User: The target is Rho GTPase-activating protein gacA from Dictyostelium discoideum.

Target sequence: MGSSSSKSSSSVTVASSIDYKAKPTIDELGTSNYSGGLEVSKNLLDFNLGEKPCPLKSVVQDQFTISNSSKTKLKFHFEPLQPKEFQLSFSPTSGSLDKGKSKTIKVKLMVNQKINTNHKVVLRVEGGASHFLTVKIRCETGVFGVDPNTLEHVEDEGFRVPYILALMKRSLIDNGGLQQEGIFRLAGEQTEIKRLKEAMNRNDFTSSTDINTVASLIKIWYRELPTPILNSIPTEKIFYSTDIDECVQSAKNLPEPQKSLLDWLMHLLLMVSSFSDVNKMTAQNLAIVVAPNLYDVSSSNPMEGLVLSQKCVQFLHNVLSHKVAVHKRESVAYEVLS

Starting nanobody, numbered sequentially like the target: QVQLVETGGGLVQPGGSLRLSCTASGFTFSSYWMNWVRQAPGKGLEWLSSIYGSGGSTYYADSVKGRFTISRDNAKNTLYLQMNSLQPDDTAVYFCARGYTRSSGYTYYFDYWGQGTQVTVSS

The predicted pose of the binder on its target:
Amino acid sequence: MGSSSSKSSSSVTVASSIDYKAKPTIDELGTSNYSGGLEVSKNLLDFNLGEKPCPLKSVVQDQFTISNSSKTKLKFHFEPLQPKEFQLSFSPTSGSLDKGKSKTIKVKLMVNQKINTNHKVVLRVEGGASHFLTVKIRCETGVFGVDPNTLEHVEDEGFRVPYILALMKRSLIDNGGLQQEGIFRLAGEQTEIKRLKEAMNRNDFTSSTDINTVASLIKIWYRELPTPILNSIPTEKIFYSTDIDECVQSAKNLPEPQKSLLDWLMHLLLMVSSFSDVNKMTAQNLAIVVAPNLYDVSSSNPMEGLVLSQKCVQFLHNVLSHKVAVHKRESVAYEVLS
Amino acid sequence: QVQLVETGGGLVQPGGSLRLSCTASGFTFSSYWMNWVRQAPGKGLEWLSSIYGSGGSTYYADSVKGRFTISRDNAKNTLYLQMNSLQPDDTAVYFCARGYTRSSGYTYYFDYWGQGTQVTVSS
Repeated sequence: MGSSSSKSSSSVTVASSIDYKAKPTIDELGTSNYSGGLEVSKNLLDFNLGEKPCPLKSVVQDQFTISNSSKTKLKFHFEPLQPKEFQLSFSPTSGSLDKGKSKTIKVKLMVNQKINTNHKVVLRVEGGASHFLTVKIRCETGVFGVDPNTLEHVEDEGFRVPYILALMKRSLIDNGGLQQEGIFRLAGEQTEIKRLKEAMNRNDFTSSTDINTVASLIKIWYRELPTPILNSIPTEKIFYSTDIDECVQSAKNLPEPQKSLLDWLMHLLLMVSSFSDVNKMTAQNLAIVVAPNLYDVSSSNPMEGLVLSQKCVQFLHNVLSHKVAVHKRESVAYEVLS
Repeated sequence: QVQLVETGGGLVQPGGSLRLSCTASGFTFSSYWMNWVRQAPGKGLEWLSSIYGSGGSTYYADSVKGRFTISRDNAKNTLYLQMNSLQPDDTAVYFCARGYTRSSGYTYYFDYWGQGTQVTVSS
């Protein structure tokens, strides 16, 4: 989890009256915990998940109490909710409440994607005024370990990729990373990797002179994806194909965003390999250090896992070598014609 | 700081032997797969051998099986490669690399590498 930064303010959202049939009181011009003999213990459910990386697809819970202060039995229900961005449920969703009784309503929330919203929930009371409940949801995820489609994308050399990848690449290039001996092979220091990763998750990164740390974080970004980008390739194609053209075709057949993410990475590695006389990182070397970050091998034993991981290296090497060969032919043709 | 330092390279005649060492620091050595990888002139990196734990689990590439022996001394945080019957095509820079597997499977990768030691087999 990233560090907590106090930007959240738990405040009750001022809203107009909930039920158009009832005359509003001064309380009902803002938030109200009373309507027609039914009282709620709170009318704000604050699920402020956002001061650190949000645990997407985890259930969080809250609760509140409804109480019947009237002389009659009251019936209630929560209006159905159908947002795509989160799942919100109340238990019980409906029911009756005898004179003078109280009932605890359990609330469960699961956030499916990055969101910052104040969602209105209507609690209907039969024959009385409705309550508005405000559900404040702030789930701001970082840039690591998230669905890439939830991130802002930019254009980078003809590829549309999450902005953080473009920033990391620019940082590498501007600080001489293409000429750095052992780039992508040599790791950054663990403490610096953690510090810089946290800064990226806080959207507090533009550049770093620590080339090996940034290169490590590019690999970590791919490794921490919820679905590694090569996992949609059939097992037969990724582990057992020896034909370069078949490997290239399998890469071309990747769905988005995996295809764009792979193509962007291959272009970066092509650039690195073009300086291999200085940085010592050939296409093969890059495949060895990068490929394991792109696939999650499922195996029953360590020897099989090692063998399959090496097959993934060969797959990536075939794709990268093809790009190197195409680039060399295009570069020679240009020089000859110019 | 994770560090891996290879020593023991040098010039040797064909048919000769060398023993490489890799001293590790900055992590719990016994908990990791350790590996030897080499790079011959003009060629890419070639995985040679892997070892896990107290040394009972060893694996070799076909090109070196029977000639090279990987071992480790967890008390000294040191990885070894005994190389016998060396030939000119064994000439390479030899790297020590730490291996890591993901918890959900055995996706195996090398996350830290040494600077390498040169082995030259002169015919």

Model: All structures and binding effects here are computed, reflecting a model's judgment of the interface rather than measurements.

User: What does S50W do in the binder's CDR2?

Model: Ser50 only grazes target Leu306. The mutant ranks worse, so the starting design remains the current lead. No reliable pose emerges; tryptophan may be too bulky here.

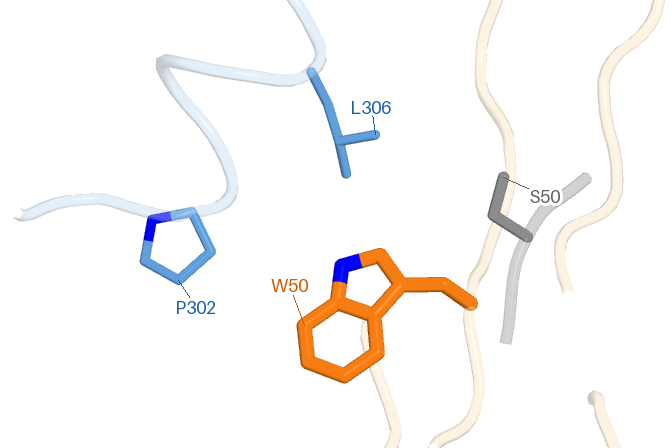
S50W near target Pro302 and Leu306, with the old side chain gray, the new one orange and target residues blue. The close-ups each come from a single predicted structure, whose polar contacts are dashed; the text follows the consensus of the predictions, so the two can differ.

User: And T107N, in CDR3?

Model: Binder Thr107 rests against target Pro292, Tyr295 and Val297, hydrogen-bonding to Asp296 and the Val297 backbone. Asparagine ranks slightly worse and is dropped. Its placement is uncertain, but a more polar side chain may suit this largely nonpolar patch less well.

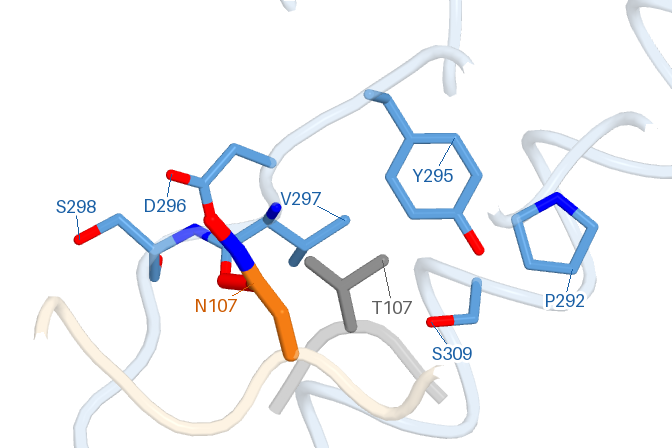
T107N with target Pro292, Tyr295, Asp296 and Val297.

User: What about Y100E?

Model: Tyr100, in CDR3, has no stable contact with the target. The mutant is predicted to bind better and becomes the current lead. Glu100 makes no lasting contact either, but binder Arg102 gains packing against target Arg223 and hydrogen bonds to the Pro292 and Tyr295 backbones. The mutation may act indirectly, through loop shape.

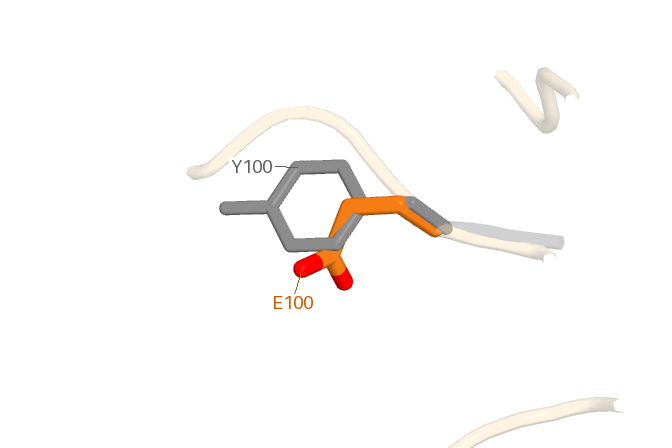
Y100E, with no target residue close enough to draw.

User: How does F110I fare?

Model: Phe110 of CDR3 leans on Ile288 in a target helix. Isoleucine ranks far worse and is discarded. The model cannot settle on a pose; a smaller, branched side chain perhaps cannot replace the ring's broad surface.

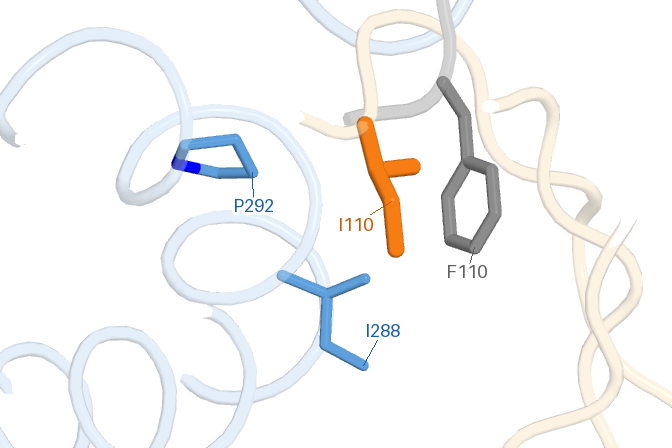
F110I beside target Ile288 and Pro292.

User: What happens with Y106W?

Model: Tyr106 of CDR3 lies along target Ser299, Ser300, Asn301 and Pro302. This mutation is expected to reduce affinity, so tyrosine stays. Tryptophan loses Ser300, while binder Trp33 and Leu45 release target Pro302 and Asn285, respectively. Other framework contacts appear, suggesting that the larger ring changes how the binder sits.

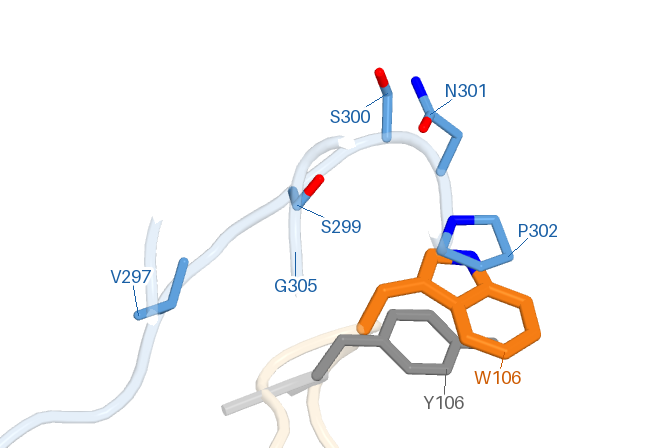
Y106W along target Ser299 through Pro302.

User: And E100Y/D111E?

Model: In CDR3, Glu100 has no steady target partner and Asp111 just brushes target Ala187. The pair ranks far worse than the current lead and is dropped. No dependable pose results. Undoing Y100E probably contributes, but the effect of D111E cannot be separated.

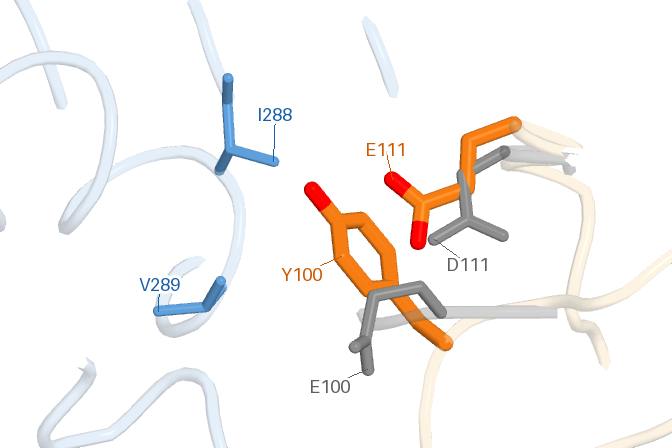
E100Y/D111E near target Ile288 and Val289, with the old binder overlaid on the new pose.

User: What does F110W do?

Model: Binder Phe110 contacts target Ile288. The mutant is predicted to bind worse, leaving the current lead in place. Tryptophan still reaches Ile288, but despite gains elsewhere, binder Arg102 loses its hydrogen bonds to the target's Pro292 and Tyr295 backbones. In this sequence context, extra bulk may disturb CDR3.

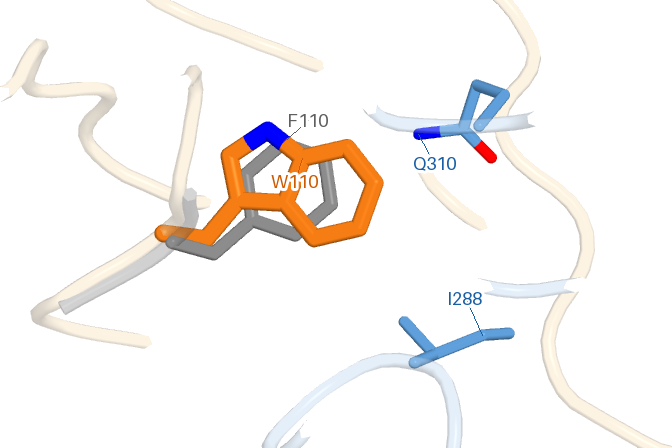
F110W with target Ile288 and Gln310.

User: How about T107F/Y108F?

Model: Binder Thr107 touches target Pro292 and Val297, hydrogen-bonding to Asp296 and the Tyr295 and Val297 backbones. Its neighbour Tyr108 meets target Leu306 and bonds through its backbone to Ser309. This mutant ranks better and takes over as the current lead.

Phe107 spreads across target Pro292, Tyr295, Val297, Leu308, Ser309 and Cys312, while Phe108 keeps the Leu306 contact. Burying this mostly hydrophobic patch plausibly outweighs the lost hydrogen bonds, though neither mutation is tested alone.

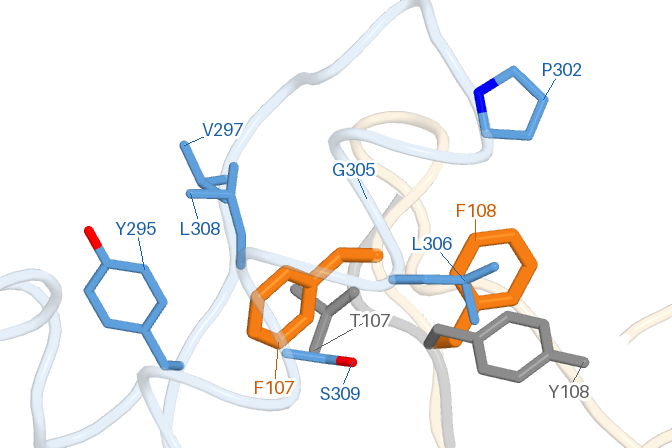
T107F/Y108F among target Tyr295, Val297, Leu306, Leu308 and Ser309.

User: What comes of Y52S/Y106W/F108Y?

Model: Tyr52 of CDR2 lacks a consistent target contact, binder Tyr106 lines target Ser299 through Pro302, and binder Phe108 meets target Leu306. The mutant ranks about the same, so the current lead stands. Ser52 remains unengaged, Trp106 loses target Ser300 and a backbone hydrogen bond to Ser299, and Tyr108 adds target Gly305 and a backbone bond to Ser309. Gains and losses may cancel.

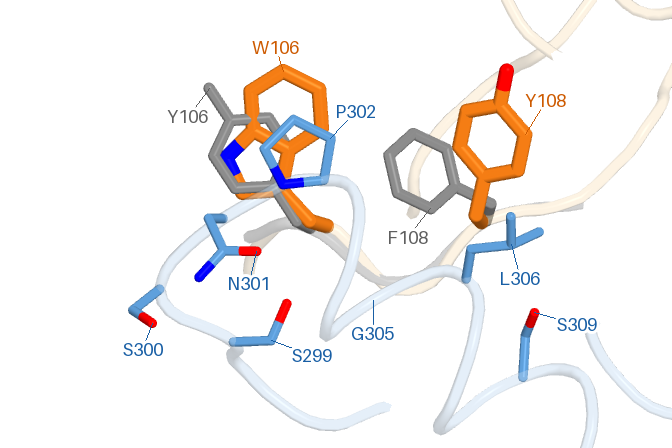
Y106W and F108Y with target Ser299, Pro302, Gly305, Leu306 and Ser309.

User: And E100T/F108Y?

Model: Binder Glu100 has no regular target partner, and Phe108 sits against target Leu306. The pair is expected to reduce affinity and is not kept. Thr100 is likewise unengaged and Tyr108 retains Leu306, so direct contacts explain little. Losing an indirect benefit of glutamate would fit the Y100E result.

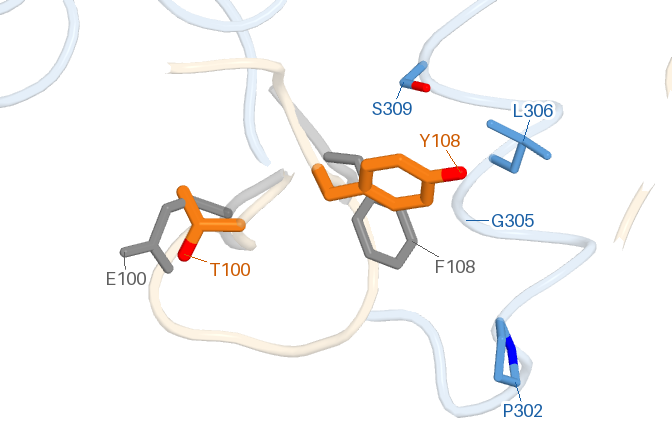
E100T/F108Y with target Pro302, Gly305, Leu306 and Ser309.

User: What about R102K/S104Y/F108N?

Model: Binder Arg102 hydrogen-bonds to the backbones of target Arg223, Pro292 and Tyr295 and touches Asp296. Ser104 skims target Ser298 and Ser299, and Phe108 covers target Leu306. Predicted binding is far worse, and the mutant is set aside. Without a trustworthy pose, the cause is uncertain: lysine offers fewer hydrogen-bond donors, asparagine gives up a hydrophobic ring, and tyrosine might crowd the target loop.

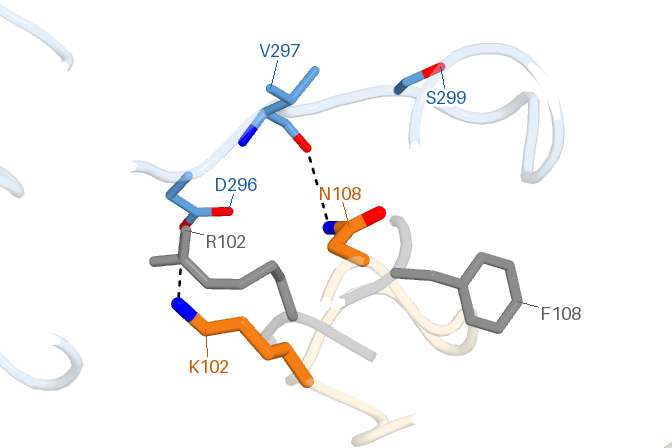
R102K and F108N near target Asp296, Val297 and Ser299, with the old binder overlaid on the new pose.

User: How does F107L/F108Y compare?

Model: Binder Phe107 covers the patch around target Val297 and Leu308, with Phe108 on target Leu306. The mutant ranks far worse, so both phenylalanines stay. The pose shifts: Leu107 moves to target Met303 and Leu306, while Tyr108 occupies part of the vacated patch at Pro292, Tyr295 and Ser309. Since Tyr108 appears earlier without so large a drop, losing the ring at 107 is the likelier cause.

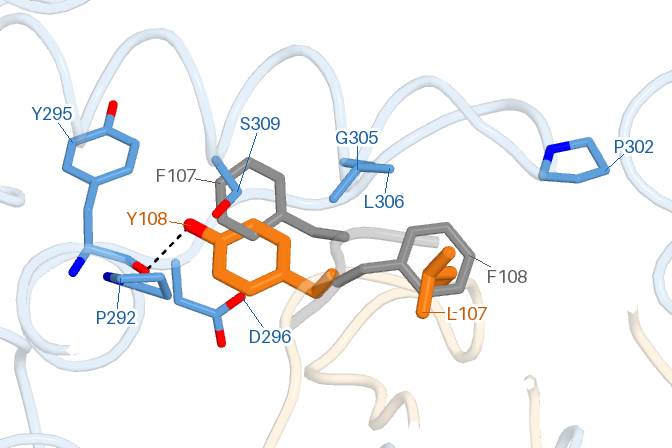
F107L/F108Y near target Pro292, Tyr295, Leu306 and Ser309, with the old binder overlaid on the new pose.

User: What does S50I/Y52S/F110W/D111E do?

Model: Binder Ser50 and Asp111 lightly touch target Leu306 and Ala187, respectively; Tyr52 and Phe110 have no persistent target contact in the current lead. The combination is expected to enhance affinity and becomes the current lead.

Glu111 rests on target Ala187, hydrogen-bonds to Ser216 and forms a salt bridge with Lys219, plausibly through its longer reach. Trp110 meets target Ile288 and Pro292, and binder Tyr112 gains a hydrogen bond to target Gln190. Ile50 and Ser52 add no contacts. F110W alone and D111E paired with E100Y both rank worse earlier, so the benefit seems to depend on context, and no single mutation earns the credit.

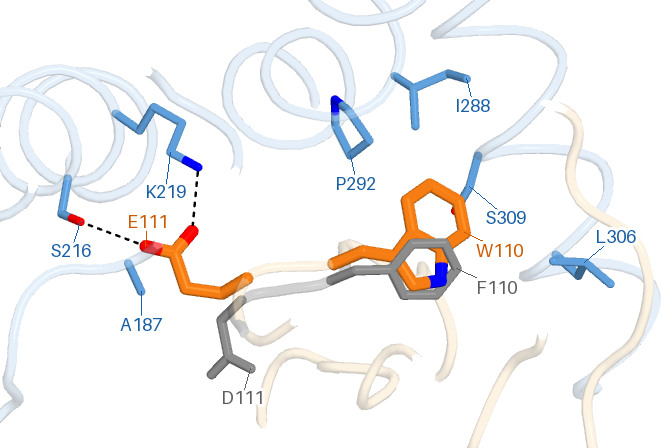
F110W and D111E with target Ala187, Ser216, Lys219, Ile288 and Pro292.

User: And I50V/T101Q?

Model: Binder Ile50 grazes target Leu306, and Thr101 of CDR3 has no stable target contact. This mutant is predicted to bind far worse and is dropped. Val50 still grazes Leu306, Gln101 stays unengaged, and the framework gains some hydrogen bonds. These contacts do not explain the decline.

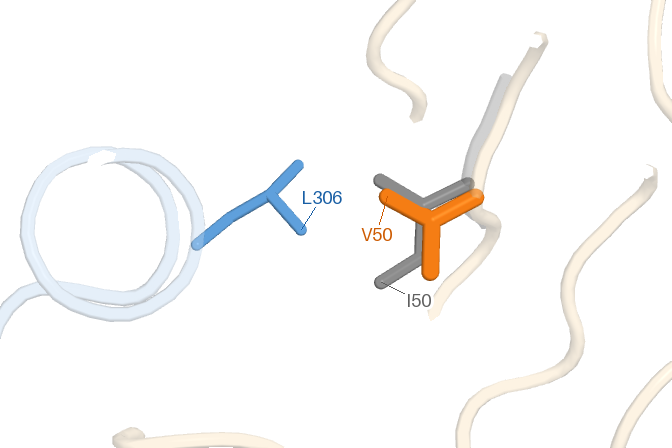
I50V beside target Leu306.

User: What happens with G105Y?

Model: Gly105 of CDR3 makes glancing contact with target Ser298 and Ser299. Tyrosine ranks far worse, so glycine stays. The new ring lies against Ser298, but binder Phe107 loses target Cys312 and binder Trp110 loses target Ile288. Glycine's small size or flexibility may let the loop seat those aromatic residues.

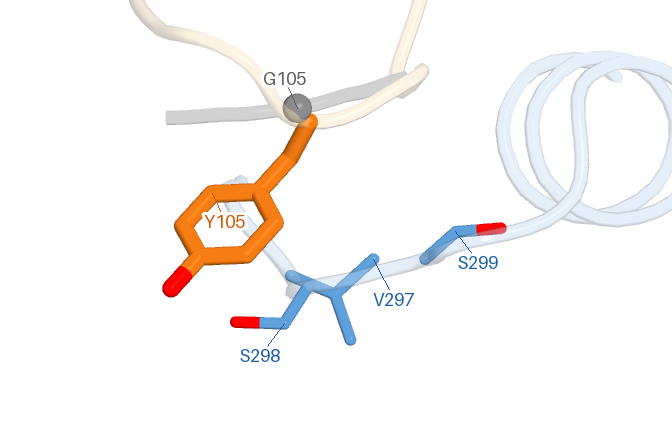
G105Y with target Val297, Ser298 and Ser299.

User: Which design ranks best overall?

Model: The one carrying S50I/Y52S/Y100E/T107F/Y108F/F110W/D111E. It ranks far better than the start, with a confidently predicted interface.

Final sequence: QVQLVETGGGLVQPGGSLRLSCTASGFTFSSYWMNWVRQAPGKGLEWLSIISGSGGSTYYADSVKGRFTISRDNAKNTLYLQMNSLQPDDTAVYFCARGETRSSGYFFYWEYWGQGTQVTVSS

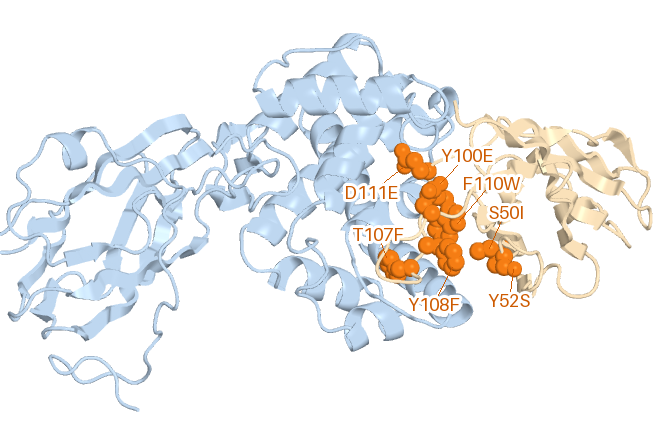
The whole final complex, with the target pale blue, the binder pale orange and side chains that differ from the start as orange spheres.

User: What does this target want from a binder?

Model: The predictions favor an aromatic CDR3: Phe107 in the hydrophobic patch around target Pro292, Val297 and Leu308, Tyr106 along Ser299 through Pro302, Phe108 on Leu306, and a ring at 110 near Ile288. Polar contacts flank these, with binder Arg102 engaging target Asp296 and nearby backbone, and binder Glu111 reaching target Ser216 and Lys219. The framework contributes too, with Leu45 on target Asn285, Trp47 on Leu306, and Phe95 and Trp113 on Arg185.

They also favor glutamate at binder position 100, despite its lack of steady contact, and glycine at 105. They argue against tryptophan at 50 or 106, isoleucine at 110, and combinations that remove Arg102, the rings at 107 and 108, or Ile50 and Thr101. Trp110 and Glu111 are best carried with their accompanying mutations, the only setting in which they are predicted to improve binding.